A protein surface that mixes oily side chains with polar and charged ones poses a chemical problem: a binder has to cover the grease without stranding groups that would rather be in water. Here that surface spans helix and strand on a bacterial ABM domain-containing protein, and the binder is a nanobody.

Target sequence: MIIVLATVESTTEDINNLHQAIVDMQTATIETEPGNISYTFTTEIANPSTMHIVEKWQSMDALKEHFTTPHMAAFQKAMAGYPPKSMDVKLYEVAQELPFPEM

Starting nanobody: QVQLVESGGGVVQTGDSLMLSCTVSGHTSDINVMGWFRQTPRKQREFVAAIEWKGGSTIYGNSVKGRFTVSRDNAKNMVYLRMNSLKPEDTAVYFCAVSNRLLWLGKLDFLYPYWGQGTQVTVSS

In silico complex, binder last:
């Protein structure tokens, strides 16, 4: 299982202008990519110009296929009109899911 | 369909500066991002820097930020990496690569379909 954590610094105006493109990207990823486990765009409650994107994928191959999809191409085009101030993307391969500790 | 040739590598001393060049030829109309990566024998490939072809925006790897500068010349189809304050840990084979992706994906080496052959940089103590 692969986890992707992205932190995006933008503006509330640009996020608002990208709203439909974000919804379309999220919907298409979840509905059409069998290798996707979850795919979520969020904003920080205290700082709504900062987005956190949390993704879970069955494999690295599933993540690589994600970058070949028509909805990724459409999202990339929309993002070019409203570039973020910065973006950090980290990939993690999950060794195991730990049980919740007993108290 | 796209070909990349790096040049400007060599042997330098700690603290020296060096400029690498990458010439891009072939079908360049779809290029959005040009990136620099480096490889040592014992480590995985490391992201160095990337530049957006049209807008000129840049990103840097943490280990080189403040010391290295990426630039481009669209008229000559060239990208440059100016390396200042070189350290022995900067010793590596440096590769240029190009992608049709956005700059914020420029750190992800698997998204680059076209790579140069590499140029050796060696920094002596």
């Amino acid at each position: 299982m692969i986890i992707v954590l992205a932190t995006v610094e933008s503006t509330t105006e640009d996020i608002n202008n990208l709203h439909q493109a974000i919804v379309d990207m999220q919907t298409a990823t979840i509905e059409t990519e069998p290798g996707n486990i979850s795919y979520t765009f969020t904003t920080e409650i205290a700082n709504p110009s900062t987005m956190h994107i949390v993704e879970k994928w069955q494999s690295m191959d599933a993540l690589k296929e994600h970058f070949t999809t028509p909805h990724m191409a459409a999202f990339q085009k929309a993002m070019a009109g409203y570039p973020p101030k910065s973006m950090d993307v980290k990939l993690y391969e999950v060794a195991q899911e730990l049980p919740f500790p007993e108290m | 369909q796209v070909q990349l040739v790096e040049s400007g590598g060599g042997v330098v001393q700690t603290g020296d500066s060096l400029m690498l060049s990458c010439t891009v030829s072939g079908h360049t109309s779809d290029i959005n991002v040009m990136g620099w990566f480096r490889q040592t024998p014992r480590k995985q490939r490391e992201f160095v820097a990337a530049i957006e072809w049209k807008g000129g925006s840049t990103i840097y790897g943490n280990s080189v930020k403040g010391r290295f500068t990426v630039s481009r010349d669209n008229a000559k189809n060239m990208v440059y990496l100016r390396m200042n304050s070189l350290k022995p840990e900067d010793t590596a084979v440096y590769f240029c690569a190009v992608s049709n992706r956005l700059l914020w994906l420029g750190k992800l080496d698997f998204l680059y379909p076209y790579w140069g052959q590499g140029t050796q940089v060696t920094v002596s103590s």

All structures and changes in binding described here come from computation, and none has been measured.

Residues are numbered sequentially along each chain, not by an antibody scheme. Every substitution falls in the nanobody's CDR3 loop, which makes the starting contacts. Each trial is compared with the parent sequence, meaning the best design up to that point.

What do L102I and K107Q do to the starting design? Prediction: the modelled interaction gets stronger, and both are kept. I102 still lies against target Q76 and M79 but lets go of A80. Where K107 only grazed target D88, Q107 hydrogen-bonds to the backbone of target M87 and V89, and binder W104 adds contacts with target P84 and S86. An amide suits exposed strand backbone, though the two substitutions cannot be credited separately.

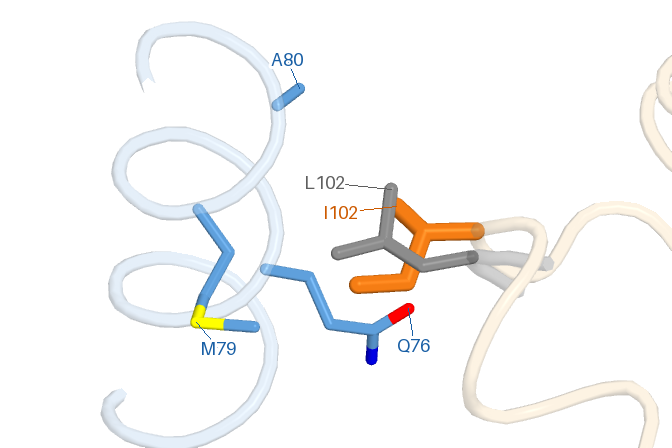
L102I beside target Q76, M79 and A80, with the old side chain gray, the new one orange and target residues blue. Dashes in these pictures mark polar contacts in a single prediction; a bond that most other predictions lack is treated as absent in the text.

How does the new parent take R101K with W104F? Prediction: binding is reduced, and the pair is dropped. R101 had rested on target F67 and hydrogen-bonded to its backbone, while W104 covered target P84 through M87. The variant has no reliable pose, so which contacts suffer is unclear.

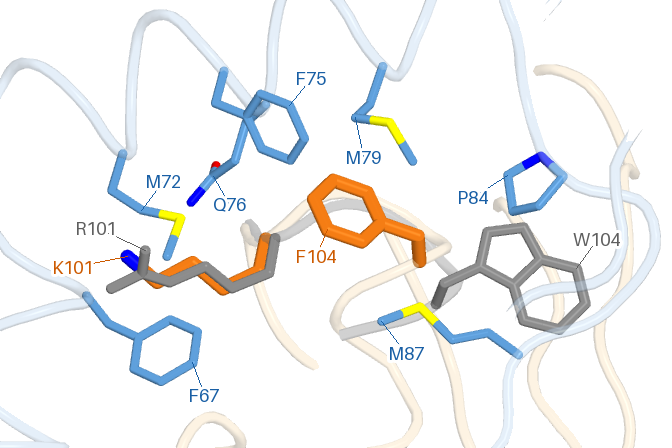
W104F and R101K, with target residues including F67, Q76, P84 and M87.

What about L108F alone? Prediction: it is expected to be a stronger binder and becomes the parent sequence. Leucine touched target F67 and V89; phenylalanine touches V89 and L91. The broad ring probably fits these oily strand residues better, enough to outweigh the contacts that binder I102, W104 and L105 lose with target M79, P84 and Q76, respectively.

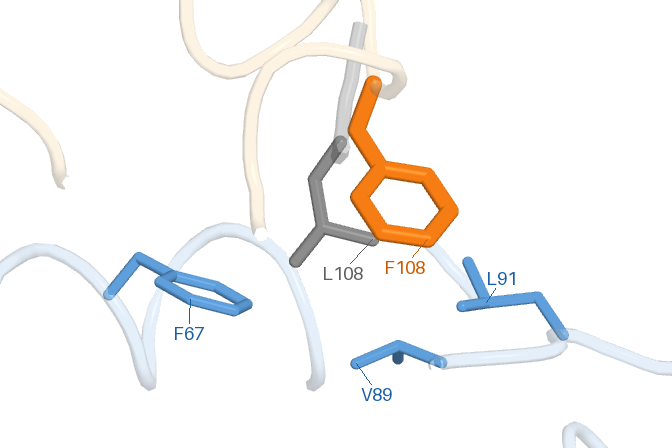
L108F near target F67, V89 and L91.

What happens with W104Y and L111T? Prediction: binding is much weaker, and neither is kept. Tyrosine retains tryptophan's contacts with target S86 and M87, but the smaller, more polar threonine loses leucine's hold on target F67. That suggests position 111 matters, although the smaller ring at 104 may also cost something.

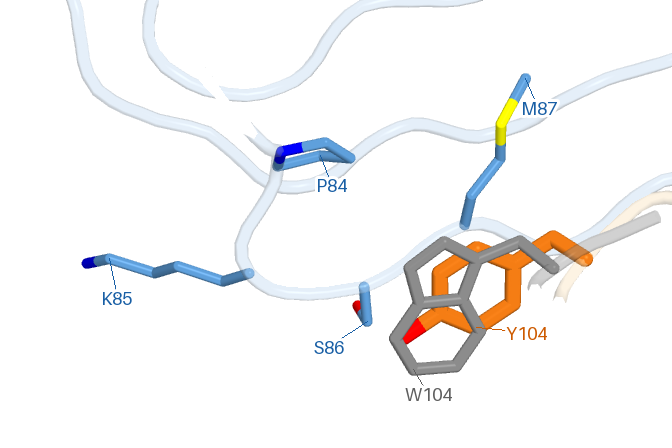
W104Y alongside target P84, K85, S86 and M87.

Where do R101F, G106A and Q107K lead? Prediction: binding is essentially unchanged, so the parent stays. F101 trades arginine's hydrogen bonds to target F67 and Q76 for packing against F67, M72 and Q76, perhaps an even exchange. Position 106 makes no lasting contact either way, and K107 keeps glutamine's bond to the target V89 backbone.

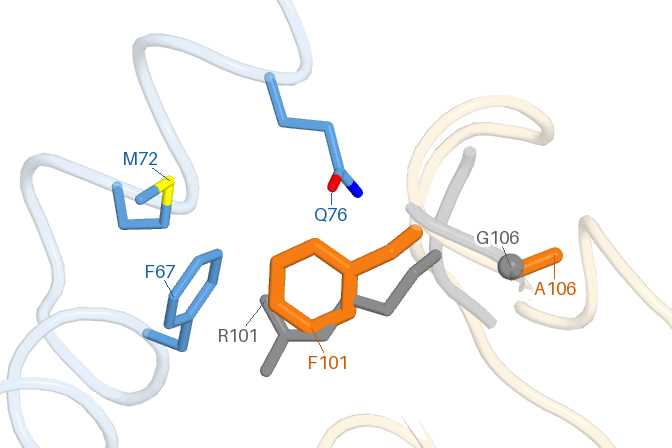
R101F and G106A, shown with target F67, M72 and Q76.

And R101Y together with L111H? Prediction: the pair is expected to destabilize the complex severely and is discarded. Both original residues leaned on target F67, and the variant cannot be placed with confidence. Since the previous variant tolerated a ring at 101, polar histidine at 111 is the likelier culprit, though it is not tested alone.

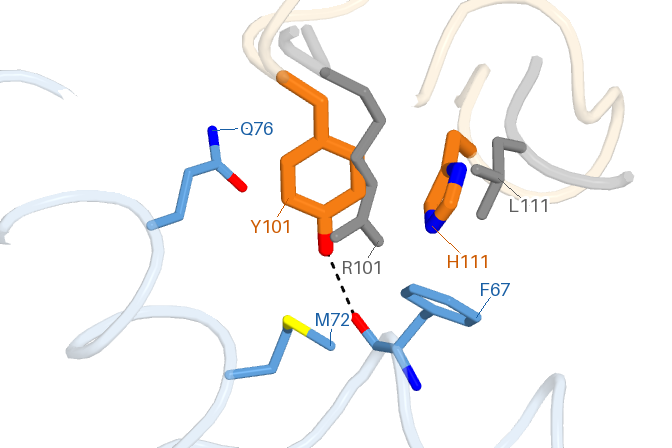
R101Y and L111H, shown with target F67, M72 and Q76.

What comes of R101H and F110W? Prediction: the modelled interaction strengthens, and both carry forward. F110 touched target K64 and F67; the larger tryptophan also reaches M60 and L63, plausibly burying more of the helix's oily face. H101 gives up the bond to the target F67 backbone but still packs on that residue and hydrogen-bonds to Q76. The backbone of binder I102 gains a bond to Q76 too, so the benefit may be shared.

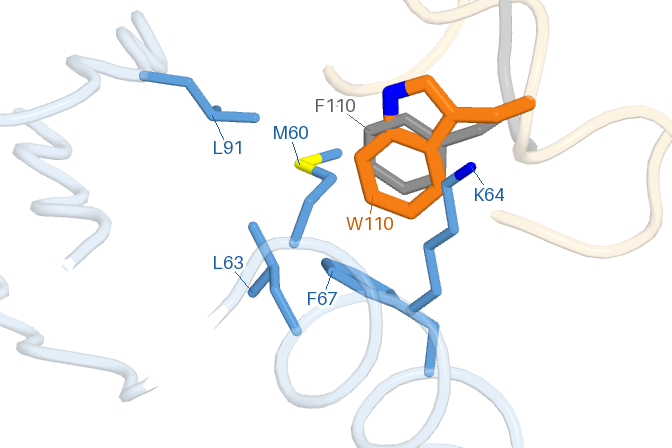
F110W among target M60, L63, K64, F67 and L91.

How do W104L and F108V fare? Prediction: the variant is expected to be a far weaker binder and is set aside. W104 covered target S86 and M87, and F108 covered V89 and L91. No trustworthy pose emerges. Both replacements are hydrophobic, which hints that size and shape also count along this strand.

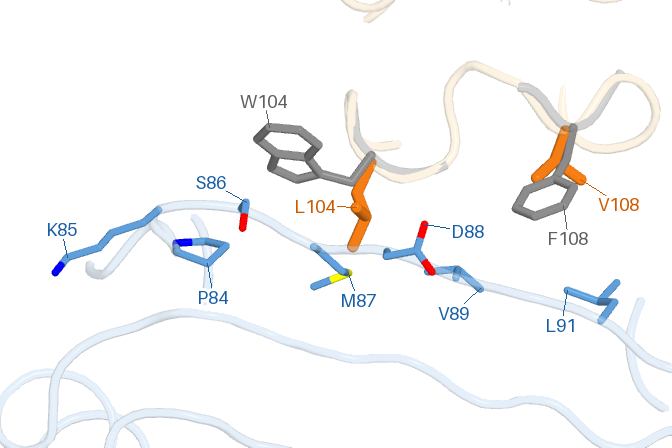
W104L and F108V laid onto the earlier design's pose, near target S86, M87, V89 and L91.

What is the effect of W104D with W110M? Prediction: binding is sharply reduced, and the parent stands. The two tryptophans spanned the target's strand at M87 and its helix from M60 to F67. The new pose is uncertain, but a small charged group and a flexible chain would probably cover less of those surfaces.

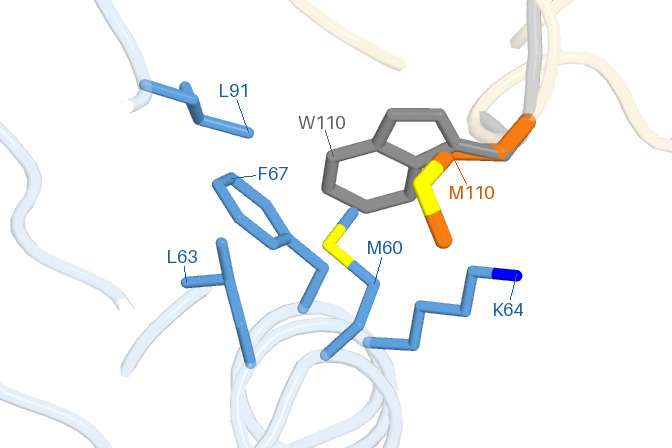
W110M laid onto the earlier design's pose, beside target M60, L63, K64 and F67.

What follows from H101Y and I102T? Prediction: the modelled interaction gets weaker, so neither is adopted. Y101 bonds to the target F67 backbone and packs against F67 and Q76, but lacks histidine's hydrogen bond to Q76. I102 had a backbone bond to target Q76 and packed on Q76, M79 and M87; threonine merely brushes Q76. Losing that oily contact and both Q76 bonds could explain the decline.

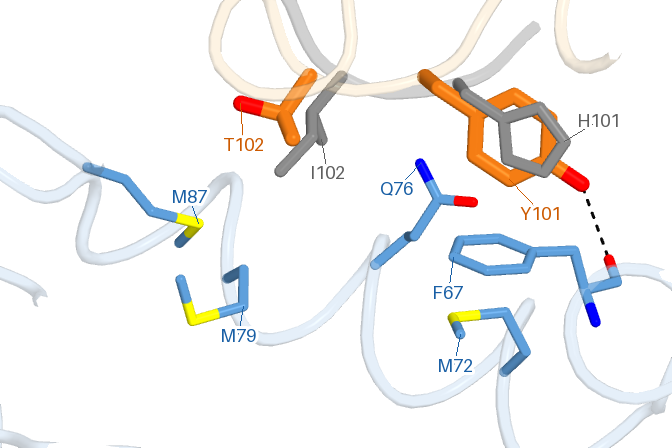
H101Y and I102T with target F67, M72, Q76, M79 and M87.

How does the complex respond to W104S and W110D? Prediction: it is greatly destabilized in the model, and the pair is rejected. The rings that covered target M87 and the M60 to F67 patch give way to short polar groups. Without a dependable pose, lost hydrophobic burial is only the likely explanation.

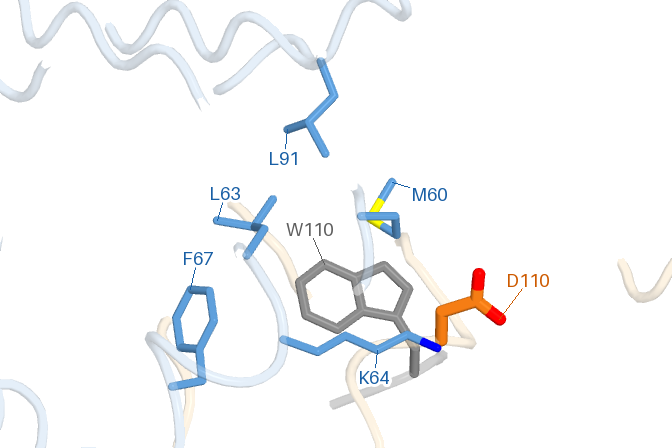
W110D near target M60, L63, K64, F67 and L91.

What if I102P, W104F and L111W come together? Prediction: binding is far weaker, and none is retained. The original residues met target Q76, M79, S86, M87 and F67, whereas the variant has no convincing placement. Proline lacks a backbone NH and restricts the loop, and tryptophan might crowd position 111, but the causes cannot be separated.

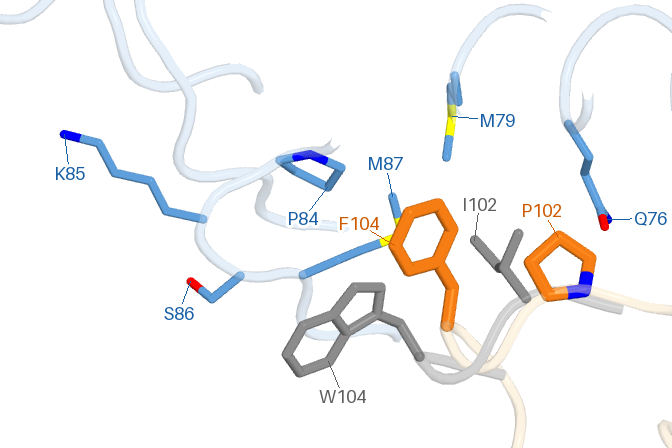
W104F and I102P laid onto the earlier design's pose, with target Q76, M79, S86 and M87.

What do I102K, Q107W and F108Y bring? Prediction: the modelled interaction weakens greatly, leaving the parent in place. I102 lay against target M79 and M87, F108 against V89 and L91, and Q107 only skimmed V89. The variant's pose is unreliable. A charge and a hydroxyl may sit poorly on those oily patches, and the added bulk at 107 could contribute.

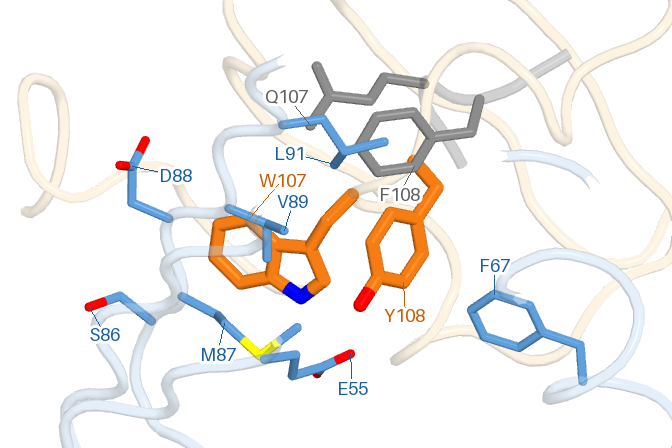
F108Y and Q107W near target residues including M87, D88, V89 and L91.

How about W104T with L105S? Prediction: this is expected to be a much weaker binder and goes no further. Besides W104's strand contacts, the parent has L105 bridging target F67 and V89, linking helix to strand. Small hydroxyl-bearing side chains probably cannot fill those spaces, though the model settles on no clear pose.

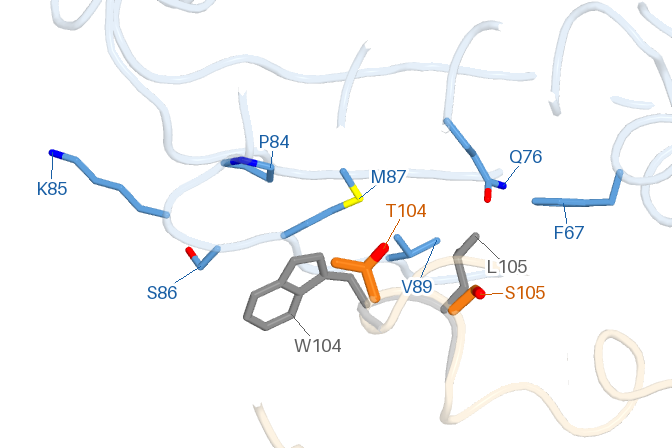
W104T and L105S laid onto the earlier design's pose, near target F67, S86, M87 and V89.

What does I102M do by itself? Prediction: binding stays about level, and the parent is retained. Methionine keeps the backbone bond to target Q76 and the packing on Q76 and M87, while losing M79. Either hydrophobic side chain appears to serve.

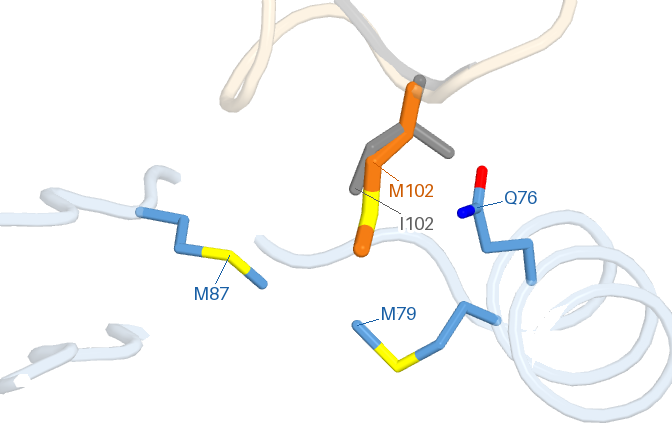
I102M beside target Q76, M79 and M87.

And I102M combined with Q107K and P113D? Prediction: binding is improved, and all three are kept. M102 behaves as it did alone. Where Q107 skimmed target V89, K107 hydrogen-bonds to its backbone and forms a salt bridge with target D88. Neither residue at 113 makes steady contact. The salt bridge is an appealing explanation, but earlier designs with K107 lacked it, so context seems to matter, and D113 may help indirectly.

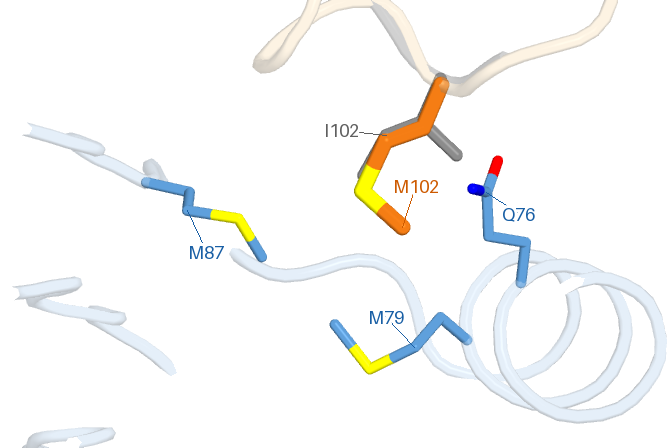
I102M in the combined variant, with target Q76, M79 and M87.

This variant is the best overall, with a confidently modelled interface and much stronger predicted binding than the start. It carries R101H, L102M, L108F, F110W and P113D, and position 107 has returned to lysine.

Final nanobody: QVQLVESGGGVVQTGDSLMLSCTVSGHTSDINVMGWFRQTPRKQREFVAAIEWKGGSTIYGNSVKGRFTVSRDNAKNMVYLRMNSLKPEDTAVYFCAVSNHMLWLGKFDWLYDYWGQGTQVTVSS

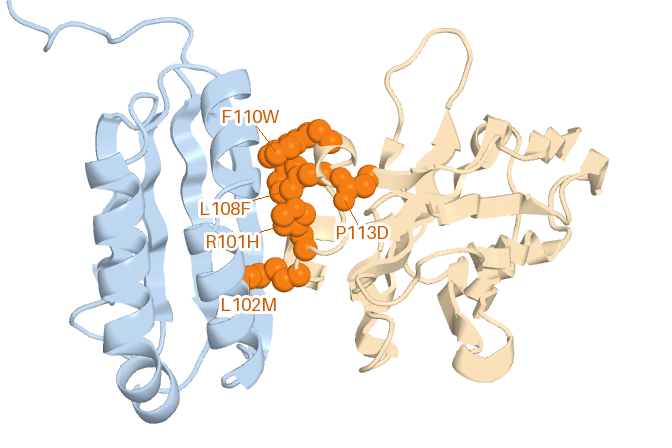
The whole final complex, with the target pale blue, the binder pale orange and side chains that differ from the start as orange spheres.

For this target, the predictions favor a broad hydrophobic CDR3 face with a few polar anchors. On the helical side, that means tryptophan at binder position 110 over target M60, L63, K64 and F67, with leucines at 105 and 111 also against F67. On the strand, it means tryptophan at 104 over target S86 and M87, and phenylalanine at 108 over V89 and L91. Histidine at 101 and the backbone of a hydrophobic residue at 102, isoleucine or methionine, hydrogen-bond to target Q76. Position 107 suits a polar side chain that reaches the strand backbone, with lysine also able to pair with target D88.

The predictions argue against shrinking the aromatic side chains or making the oily positions polar or charged. Every variant that replaces W104 or L111 fares worse, although each also carries another substitution, so these warnings are firmer for the combinations than for any single residue.